Side-chain replacements in a minibinder against Pseudomonas HxsD

Target, the His-Xaa-Ser system protein HxsD from Pseudomonas: MSHEYRLVFPNILTARCLMSALRVSEYCVRADQEFVYLKDCVSKTEANYDARLSYDDQNSLWLEVNLRSLALYDLVRTALDNEPYKCLSDGEINEEVALSEAFQLRNLHIPGQEI

Starting design, a 94-residue minibinder: SEKLKELLKKIVEENKDYLKSQGKEDLLKEIKAFLGIEEGEESDYRYEALSEALIKEMGMSKEDVINELEKARKKGKGLVVIELMAEEIEKLKQ

In silico complex, binder last:
Amino acid sequence: MSHEYRLVFPNILTARCLMSALRVSEYCVRADQEFVYLKDCVSKTEANYDARLSYDDQNSLWLEVNLRSLALYDLVRTALDNEPYKCLSDGEINEEVALSEAFQLRNLHIPGQEI
Amino acid sequence: SEKLKELLKKIVEENKDYLKSQGKEDLLKEIKAFLGIEEGEESDYRYEALSEALIKEMGMSKEDVINELEKARKKGKGLVVIELMAEEIEKLKQ
């Protein structure tokens, strides 16, 4: 199931630096001036990519995630290199969410039924 | 200002061999041609035009732009800065 998010940065240089780091990653299966396509090496799907990033605004990127992936989460988190960012749900309220939620890792952190 | 001009020159110089190794010498030539370096006509107004374009694109004060560019340079992201410079130069030619 595909989900879309917006990564918002303090400036255009930070967004460009993330894209540059992802383009040279071993997980990058395709890239051009607008898009970076990532595929988890253990993915068994026939899809050509598992996540895609693209430019949105001067200081924001679209993030499409098609598959739960810890490896792609770790890749993007590491490529952010402690730079500030916000991950926004592209829902009706543009709610800020954790980057791990964008990579569908939420279920791994739920300890079961809470009180 | 001279600090931003000096930083841009430093970033270009530090990355020129890398650009050539990656087949991106055209970016280097474009920047040098705009700045007048190859013709010996380098001038402050061309640097100022590029500097103002970068400040506008980044949406920050001149001092904040300097700080962000220096941070990127120290993290080895000089190529990203050079690509942004080339994009701004292309807009200025419009």

The site on HxsD comprised a helical patch (Ile12, Leu13, Thr14, Arg16 and Cys17) and loop residues including Asn11, Gln58 and the acidic pair Asp81 and Glu83. The binder met it mainly with helices 3, 4 and 5. All structures and outcomes here are model predictions, not experimental results. Each mutant was built on and compared with the reference, the best design up to that point.

The first mutant had alanine in place of Leu69 and methionine in place of Lys75, both in helix 4. Leu69 had grazed target Leu13, and Lys75 had formed salt bridges with target Asp81 and Glu83. With these replacements, the predicted association deteriorated. Ala69 still grazed Leu13, but Met75 found no lasting partner, and binder Glu57 lost its backbone hydrogen bond to target Gln58. Removing a positive charge beside the acidic pair was a plausible cause, although the smaller residue at 69 may have contributed.

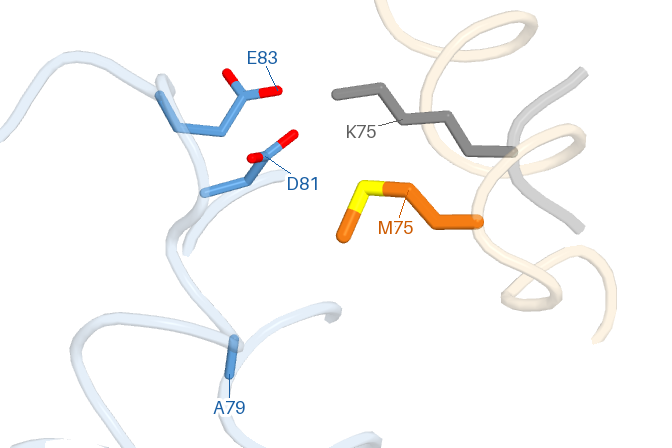
Methionine in place of Lys75 near target Asp81 and Glu83, with the old side chain gray, the new one orange and target residues blue. In every panel, a dashed line is a polar contact in that particular model; the discussion ignores those that don't recur across predictions.

The next mutant had leucine in place of Met58 (helix 3) and tyrosine in place of Leu84 (helix 5), which had rested against target Leu13 and Ile12, respectively. If tested, it would be expected to come out far behind the reference. No reliable bound arrangement emerged. Branching at 58 or a bulky ring at 84 may have spoiled the fit to this nonpolar patch.

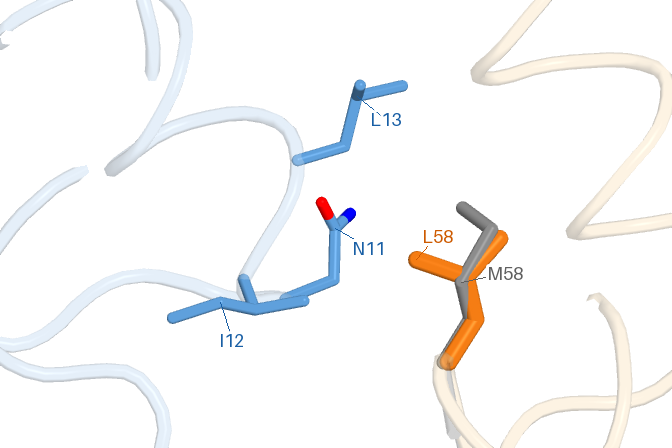
Leucine in place of Met58, with target Asn11, Ile12 and Leu13.

Tyrosine in place of Lys75 was combined with lysine in place of Val81. Lys75 had paired with the target's acidic residues, while Val81, in helix 5, had lain against target Leu13. The predicted affinity trailed that of the reference by a wide margin, and the binder could not be placed with confidence. Burying a charge against leucine is generally costly, but the loss of the Lys75 salt bridges could also have mattered.

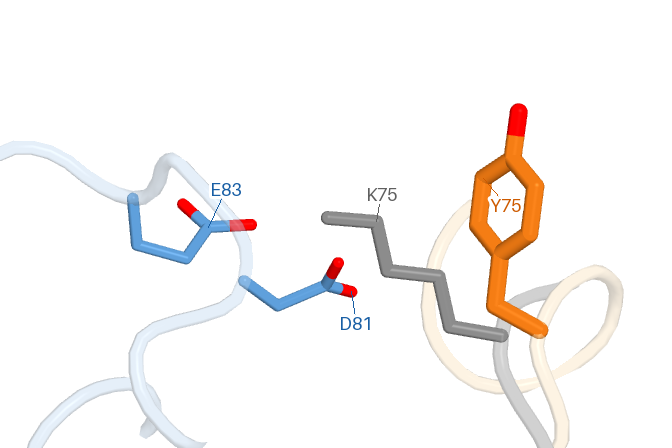
Tyrosine in place of Lys75, laid onto the reference pose, with target Asp81 and Glu83.

Valine in place of Leu7 (helix 1) came with arginine in place of Glu68 (helix 4). Leu7 had no persistent target contact, and Glu68 had only brushed target Asn11, Leu13 and Thr14. Assessed computationally, this binder outperformed the reference and took its place. Arg68 lay against Leu13, hydrogen-bonded to Thr14 and formed a salt bridge with target Glu83, although binder Lys75 lost its own bridge to Glu83 and binder Glu57 its backbone bond to target Gln58. Since Val7 also stayed off the target, exchanging an acid for a base near Glu83 was the likelier source of the gain, though it was not tested alone.

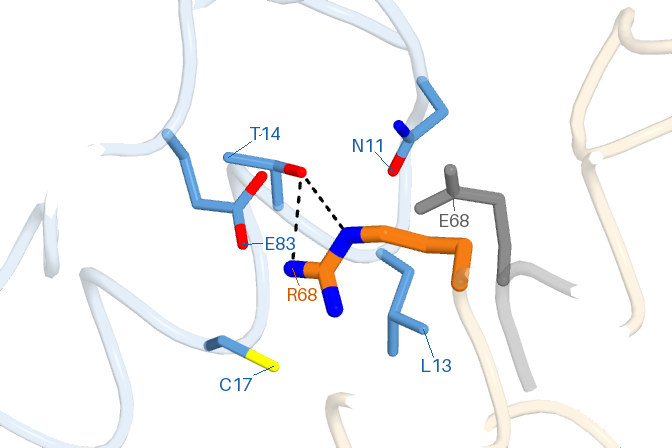
Arginine in place of Glu68, with target Leu13, Thr14 and Glu83.

On this background, tryptophan was put in place of Lys71 (helix 4) and valine in place of Leu84. Lys71 had packed and paired with target Glu83, and Leu84 had lightly touched target Ile12. According to the prediction, the mutant was much worse at holding the target, and its position was uncertain. The lost charge, the bulk of the indole or the shorter reach of valine could each have been responsible.

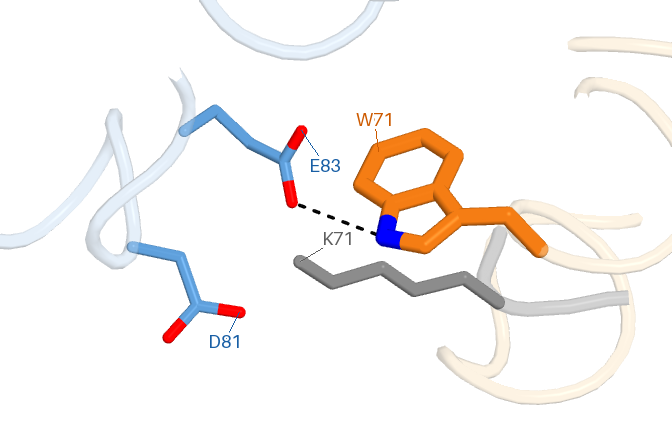
Tryptophan in place of Lys71, with target Asp81 and Glu83.

Serine in place of Met60 altered a binder loop residue that had leaned on target Asn11. With this single replacement, the modelled complex seemed far more loosely bound and had no dependable geometry. The long methionine side chain probably supplied packing that a small hydroxyl-bearing residue could not.

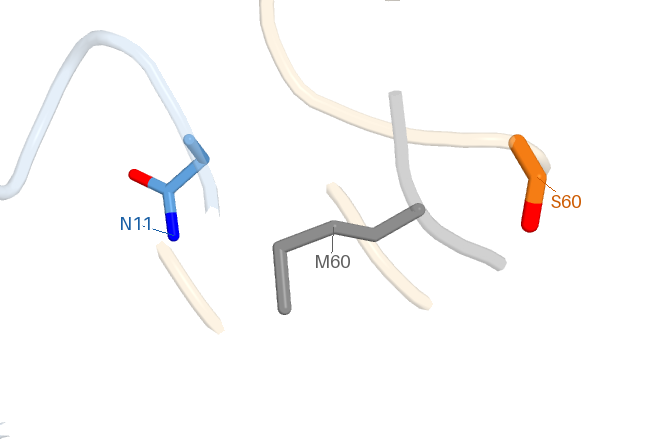
Serine in place of Met60, with target Asn11.

Another mutant carried phenylalanine in place of Met58 and methionine in place of Arg68. Met58 had covered target Asn11 and Leu13, and Arg68 had engaged target Leu13, Thr14 and Glu83. The computed association deteriorated sharply, leaving no trustworthy structure. A rigid ring may not have fitted where flexible Met58 did, but its effect could not be separated from the change at 68.

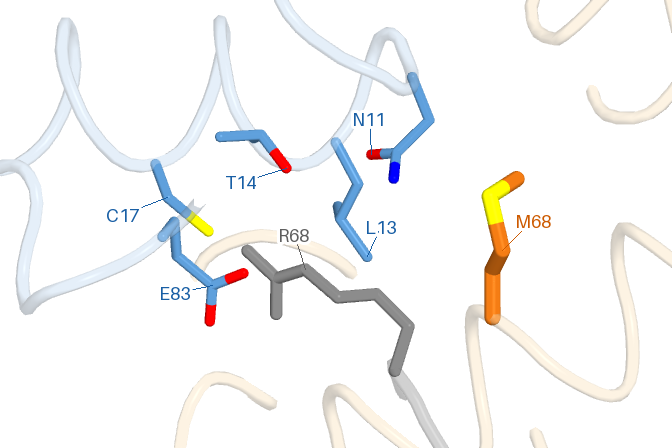
Methionine in place of Arg68, with target Leu13, Thr14 and Glu83.

Leucine in place of Met60 and arginine in place of Lys75 changed the residue resting on target Asn11 and the one salt-bridged to target Asp81. The mutant was predicted to finish far behind the reference, and no binding mode could be assigned. Both replacements preserved chemical class, suggesting that shape mattered at one or both positions.

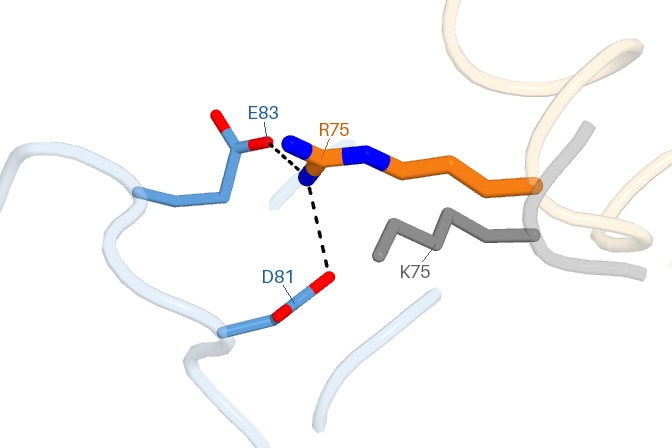
Arginine in place of Lys75, with target Asp81 and Glu83.

Lysine in place of Glu87 reversed the charge of a helix 5 residue that had formed a salt bridge with target Arg16. The predicted affinity fell far short of that of the reference. Lys87 sat close to Arg16, so an attraction had most likely become a repulsion.

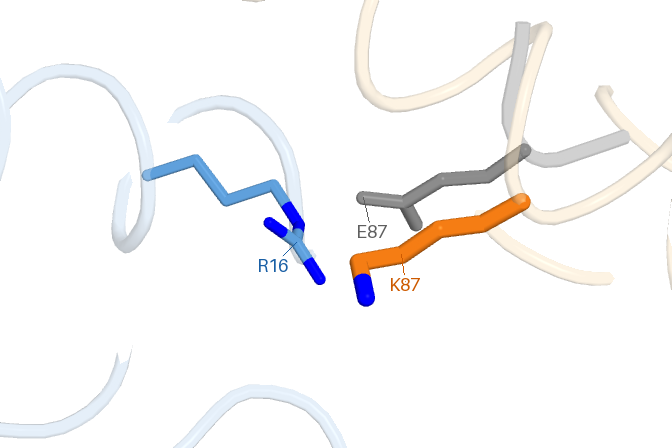
Lysine in place of Glu87, with target Arg16.

Serine was next put in place of Leu69, which had made only marginal contact with target Leu13. In the computed assessment, the binder greatly underperformed the reference and had no well-defined placement. So slight a contact did not explain the loss. Leu69 may instead have supported the binder's own helical packing, which would also fit the earlier mutant containing Ala69.

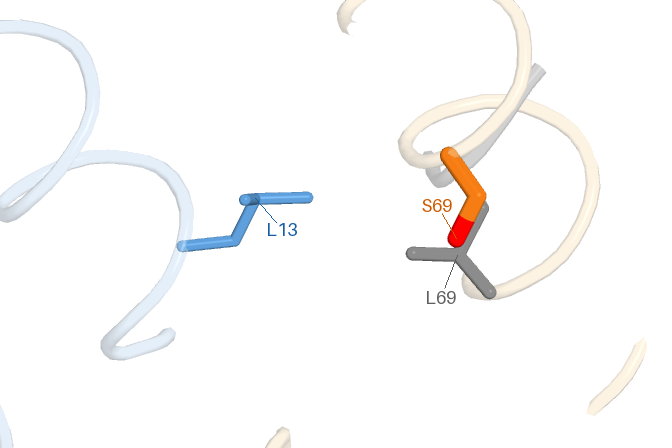
Serine in place of Leu69, with target Leu13.

Arginine in place of Lys71 changed a side chain that had lain along target Glu83 and formed a salt bridge with it. According to the prediction, this made the binder better at holding the target, and the mutant became the reference. Arg71 kept those interactions, while binder Lys75 regained its bridge to Glu83 and added a hydrogen bond to the backbone of target Asp81. The broad guanidinium group may have held Glu83 in a way that let the neighbouring lysine engage the acidic loop more fully.

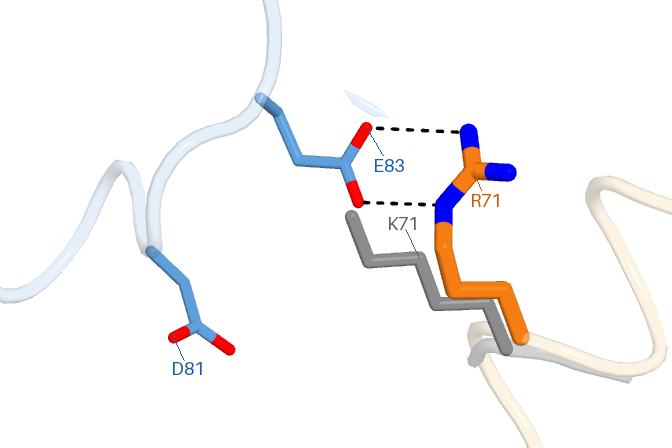
Arginine in place of Lys71, with target Asp81 and Glu83.

Glutamine was put in place of Val80, a helix 5 residue that had nestled among target Leu13, Arg16 and Cys17. The predicted complex seemed much more loosely bound. The binder shifted, and Gln80 touched target Cys17 and Ser20, hydrogen-bonding to the latter. That bond apparently did not repay the lost packing against Leu13 and Arg16.

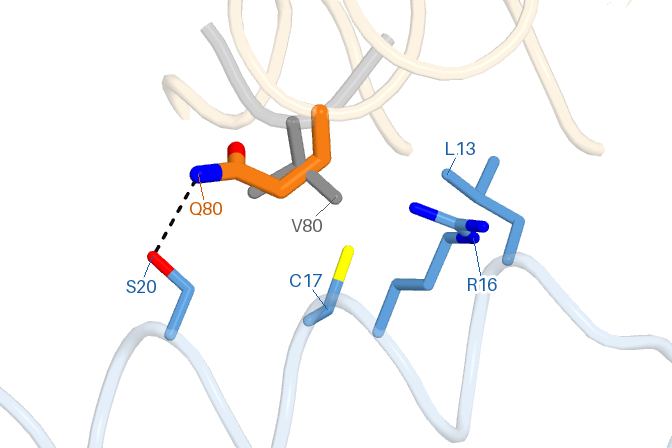
Glutamine in place of Val80, with target Leu13, Arg16, Cys17 and Ser20.

Leucine in place of Arg68 was examined alone. The arginine had packed against target Asn11 and Leu13, hydrogen-bonded to Thr14 and paired with Glu83. With leucine, the modelled association deteriorated severely, and no credible complex was obtained. Leucine cannot make those polar interactions, but without a structure it was unclear whether their loss or its own shape was at fault.

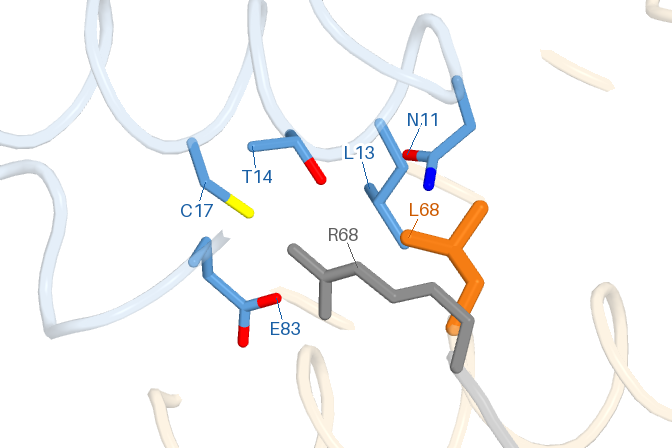
Leucine in place of Arg68, laid onto the reference pose, with target Leu13, Thr14 and Glu83.

Aspartate in place of Val80 again changed the residue seated among target Leu13, Arg16 and Cys17. If tested, this mutant would be expected to come out behind the reference. Asp80 retained contact with Cys17 and hydrogen-bonded to target Ser20. The penalty was smaller than with glutamine, but both polar residues gave up packing on Leu13 and Arg16, pointing to a preference for a compact nonpolar group.

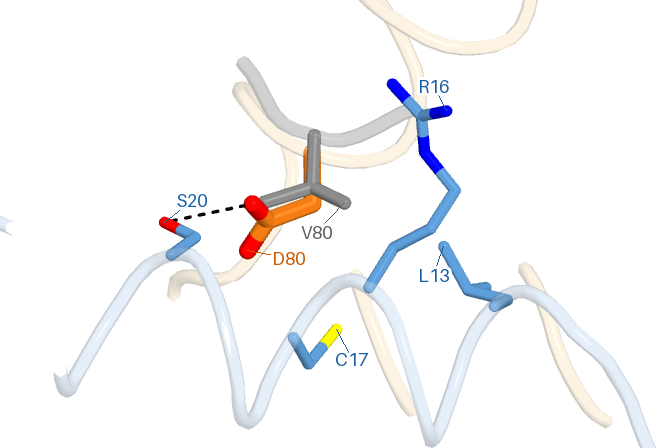
Aspartate in place of Val80, with target Leu13, Arg16, Cys17 and Ser20.

Lysine in place of Glu57 (helix 3) was paired with proline in place of Arg68. Glu57 had only skimmed target Ile12, whereas Arg68 had engaged target Asn11, Leu13, Thr14 and Glu83. The predicted affinity roughly equalled that of the reference, which was retained. Lys57 packed against Ile12 but approached the like charge of target Arg16, and Pro68 merely brushed Asn11 and Leu13. Binder Ala72 and Leu84 gained packing against Leu13, which may have offset the missing arginine contacts.

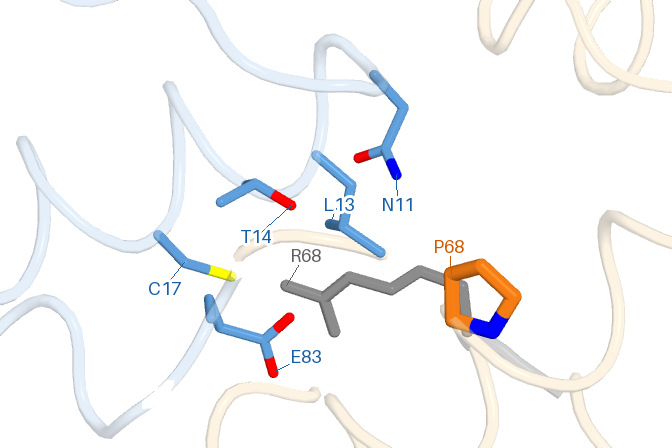
Proline in place of Arg68, with target Asn11, Leu13, Thr14 and Glu83.

Threonine in place of Glu57 was combined with histidine in place of Lys77 (helix 5). Glu57 had been at the fringe of target Ile12, and Lys77 had rested on target Cys17. Assessed in the model, the binder outperformed the reference, and both replacements were carried forward. Thr57 and binder Leu84 now packed against Ile12, and His77 kept the Cys17 contact. Packing against target Glu83 passed from binder Arg71 to Arg68. Better coverage of Ile12, helped by the threonine methyl group, was a possible explanation, but neither replacement was isolated.

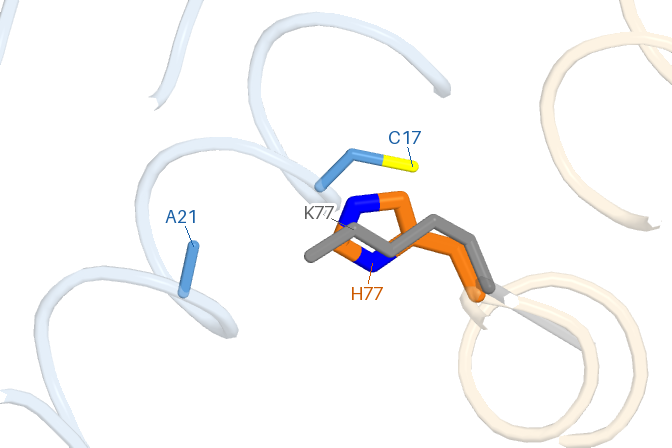
Histidine in place of Lys77, with target Cys17 and Ala21.

Threonine was then put in place of Arg68, which had contacted target Leu13, hydrogen-bonded to Thr14 and packed and paired with Glu83. According to the prediction, the binder was about as good at holding the target, and the reference kept arginine. Thr68 only grazed target Asn11 and Leu13, and binder Thr57 and Leu84 lost their packing against target Ile12. The polar contacts of Arg68 thus seemed dispensable here, making their loss alone an unlikely explanation for the leucine result.

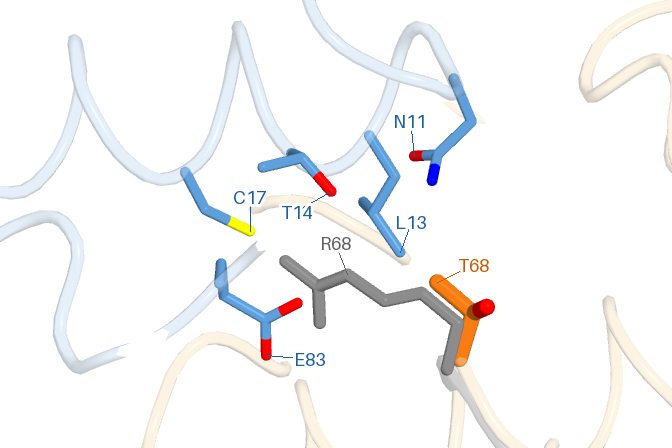
Threonine in place of Arg68, with target Asn11, Leu13, Thr14 and Glu83.

Serine in place of Met58 was combined with phenylalanine in place of Arg68. Met58 had lain over target Asn11 and Leu13, and Arg68 had spanned target Leu13, Thr14 and Glu83. The computed complex seemed far more loosely bound. Phe68 packed against target Leu13, Thr14 and Cys17, but Ser58 made only glancing contacts. Binder Val80 and Val81 lost their hold on Leu13, and Leu84 moved from target Ile12 to Leu13. Either the missing methionine or crowding by the ring may have disrupted the nonpolar centre.

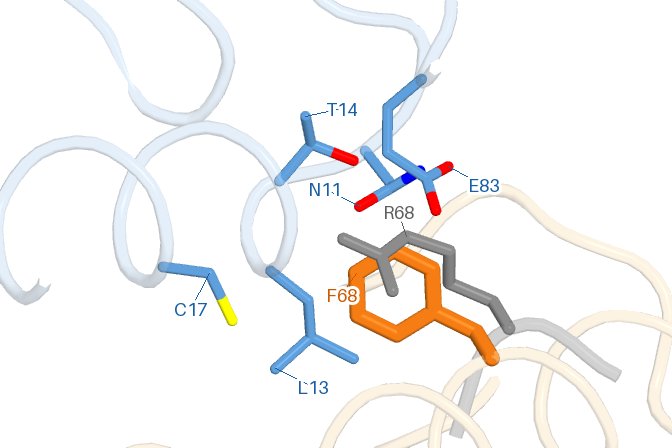
Phenylalanine in place of Arg68, with target Leu13, Thr14 and Cys17.

The best design carried Val7, Thr57, Arg68, Arg71 and His77, and was predicted to bind far better than the starting design.

Final sequence: SEKLKEVLKKIVEENKDYLKSQGKEDLLKEIKAFLGIEEGEESDYRYEALSEALIKTMGMSKEDVINRLERARKKGHGLVVIELMAEEIEKLKQ

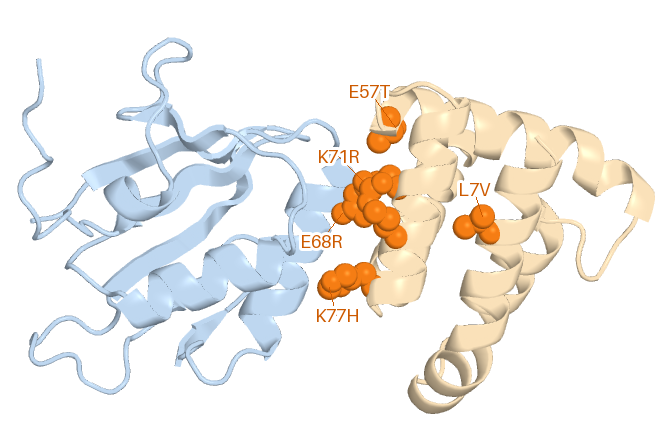
The whole final complex, with the target pale blue, the binder pale orange and side chains that differ from the start as orange spheres.

Overall, the predictions favored close, largely nonpolar packing around target Asn11, Ile12, Leu13 and Cys17. On the binder, this meant flexible methionines at 58 and 60, compact valines at 80 and 81, and leucine at 84, flanked by Thr57 and His77 and probably supported by Leu69. Single replacements backed the roles of Met60, Leu69 and Val80, while evidence for the others came from paired changes. Around this centre, the predictions favored complementary charges: an acid at binder 87 facing target Arg16, and arginine at 71 with lysine at 75 facing the target's Asp81 and Glu83 loop. Binder position 68 accepted arginine, threonine or, alongside Lys57, proline, whereas every mutant with leucine, methionine or phenylalanine there fared much worse. The predictions also argued against a positive charge at 87, serine at 60 or 69, and polar residues at 80, even when these gained a hydrogen bond.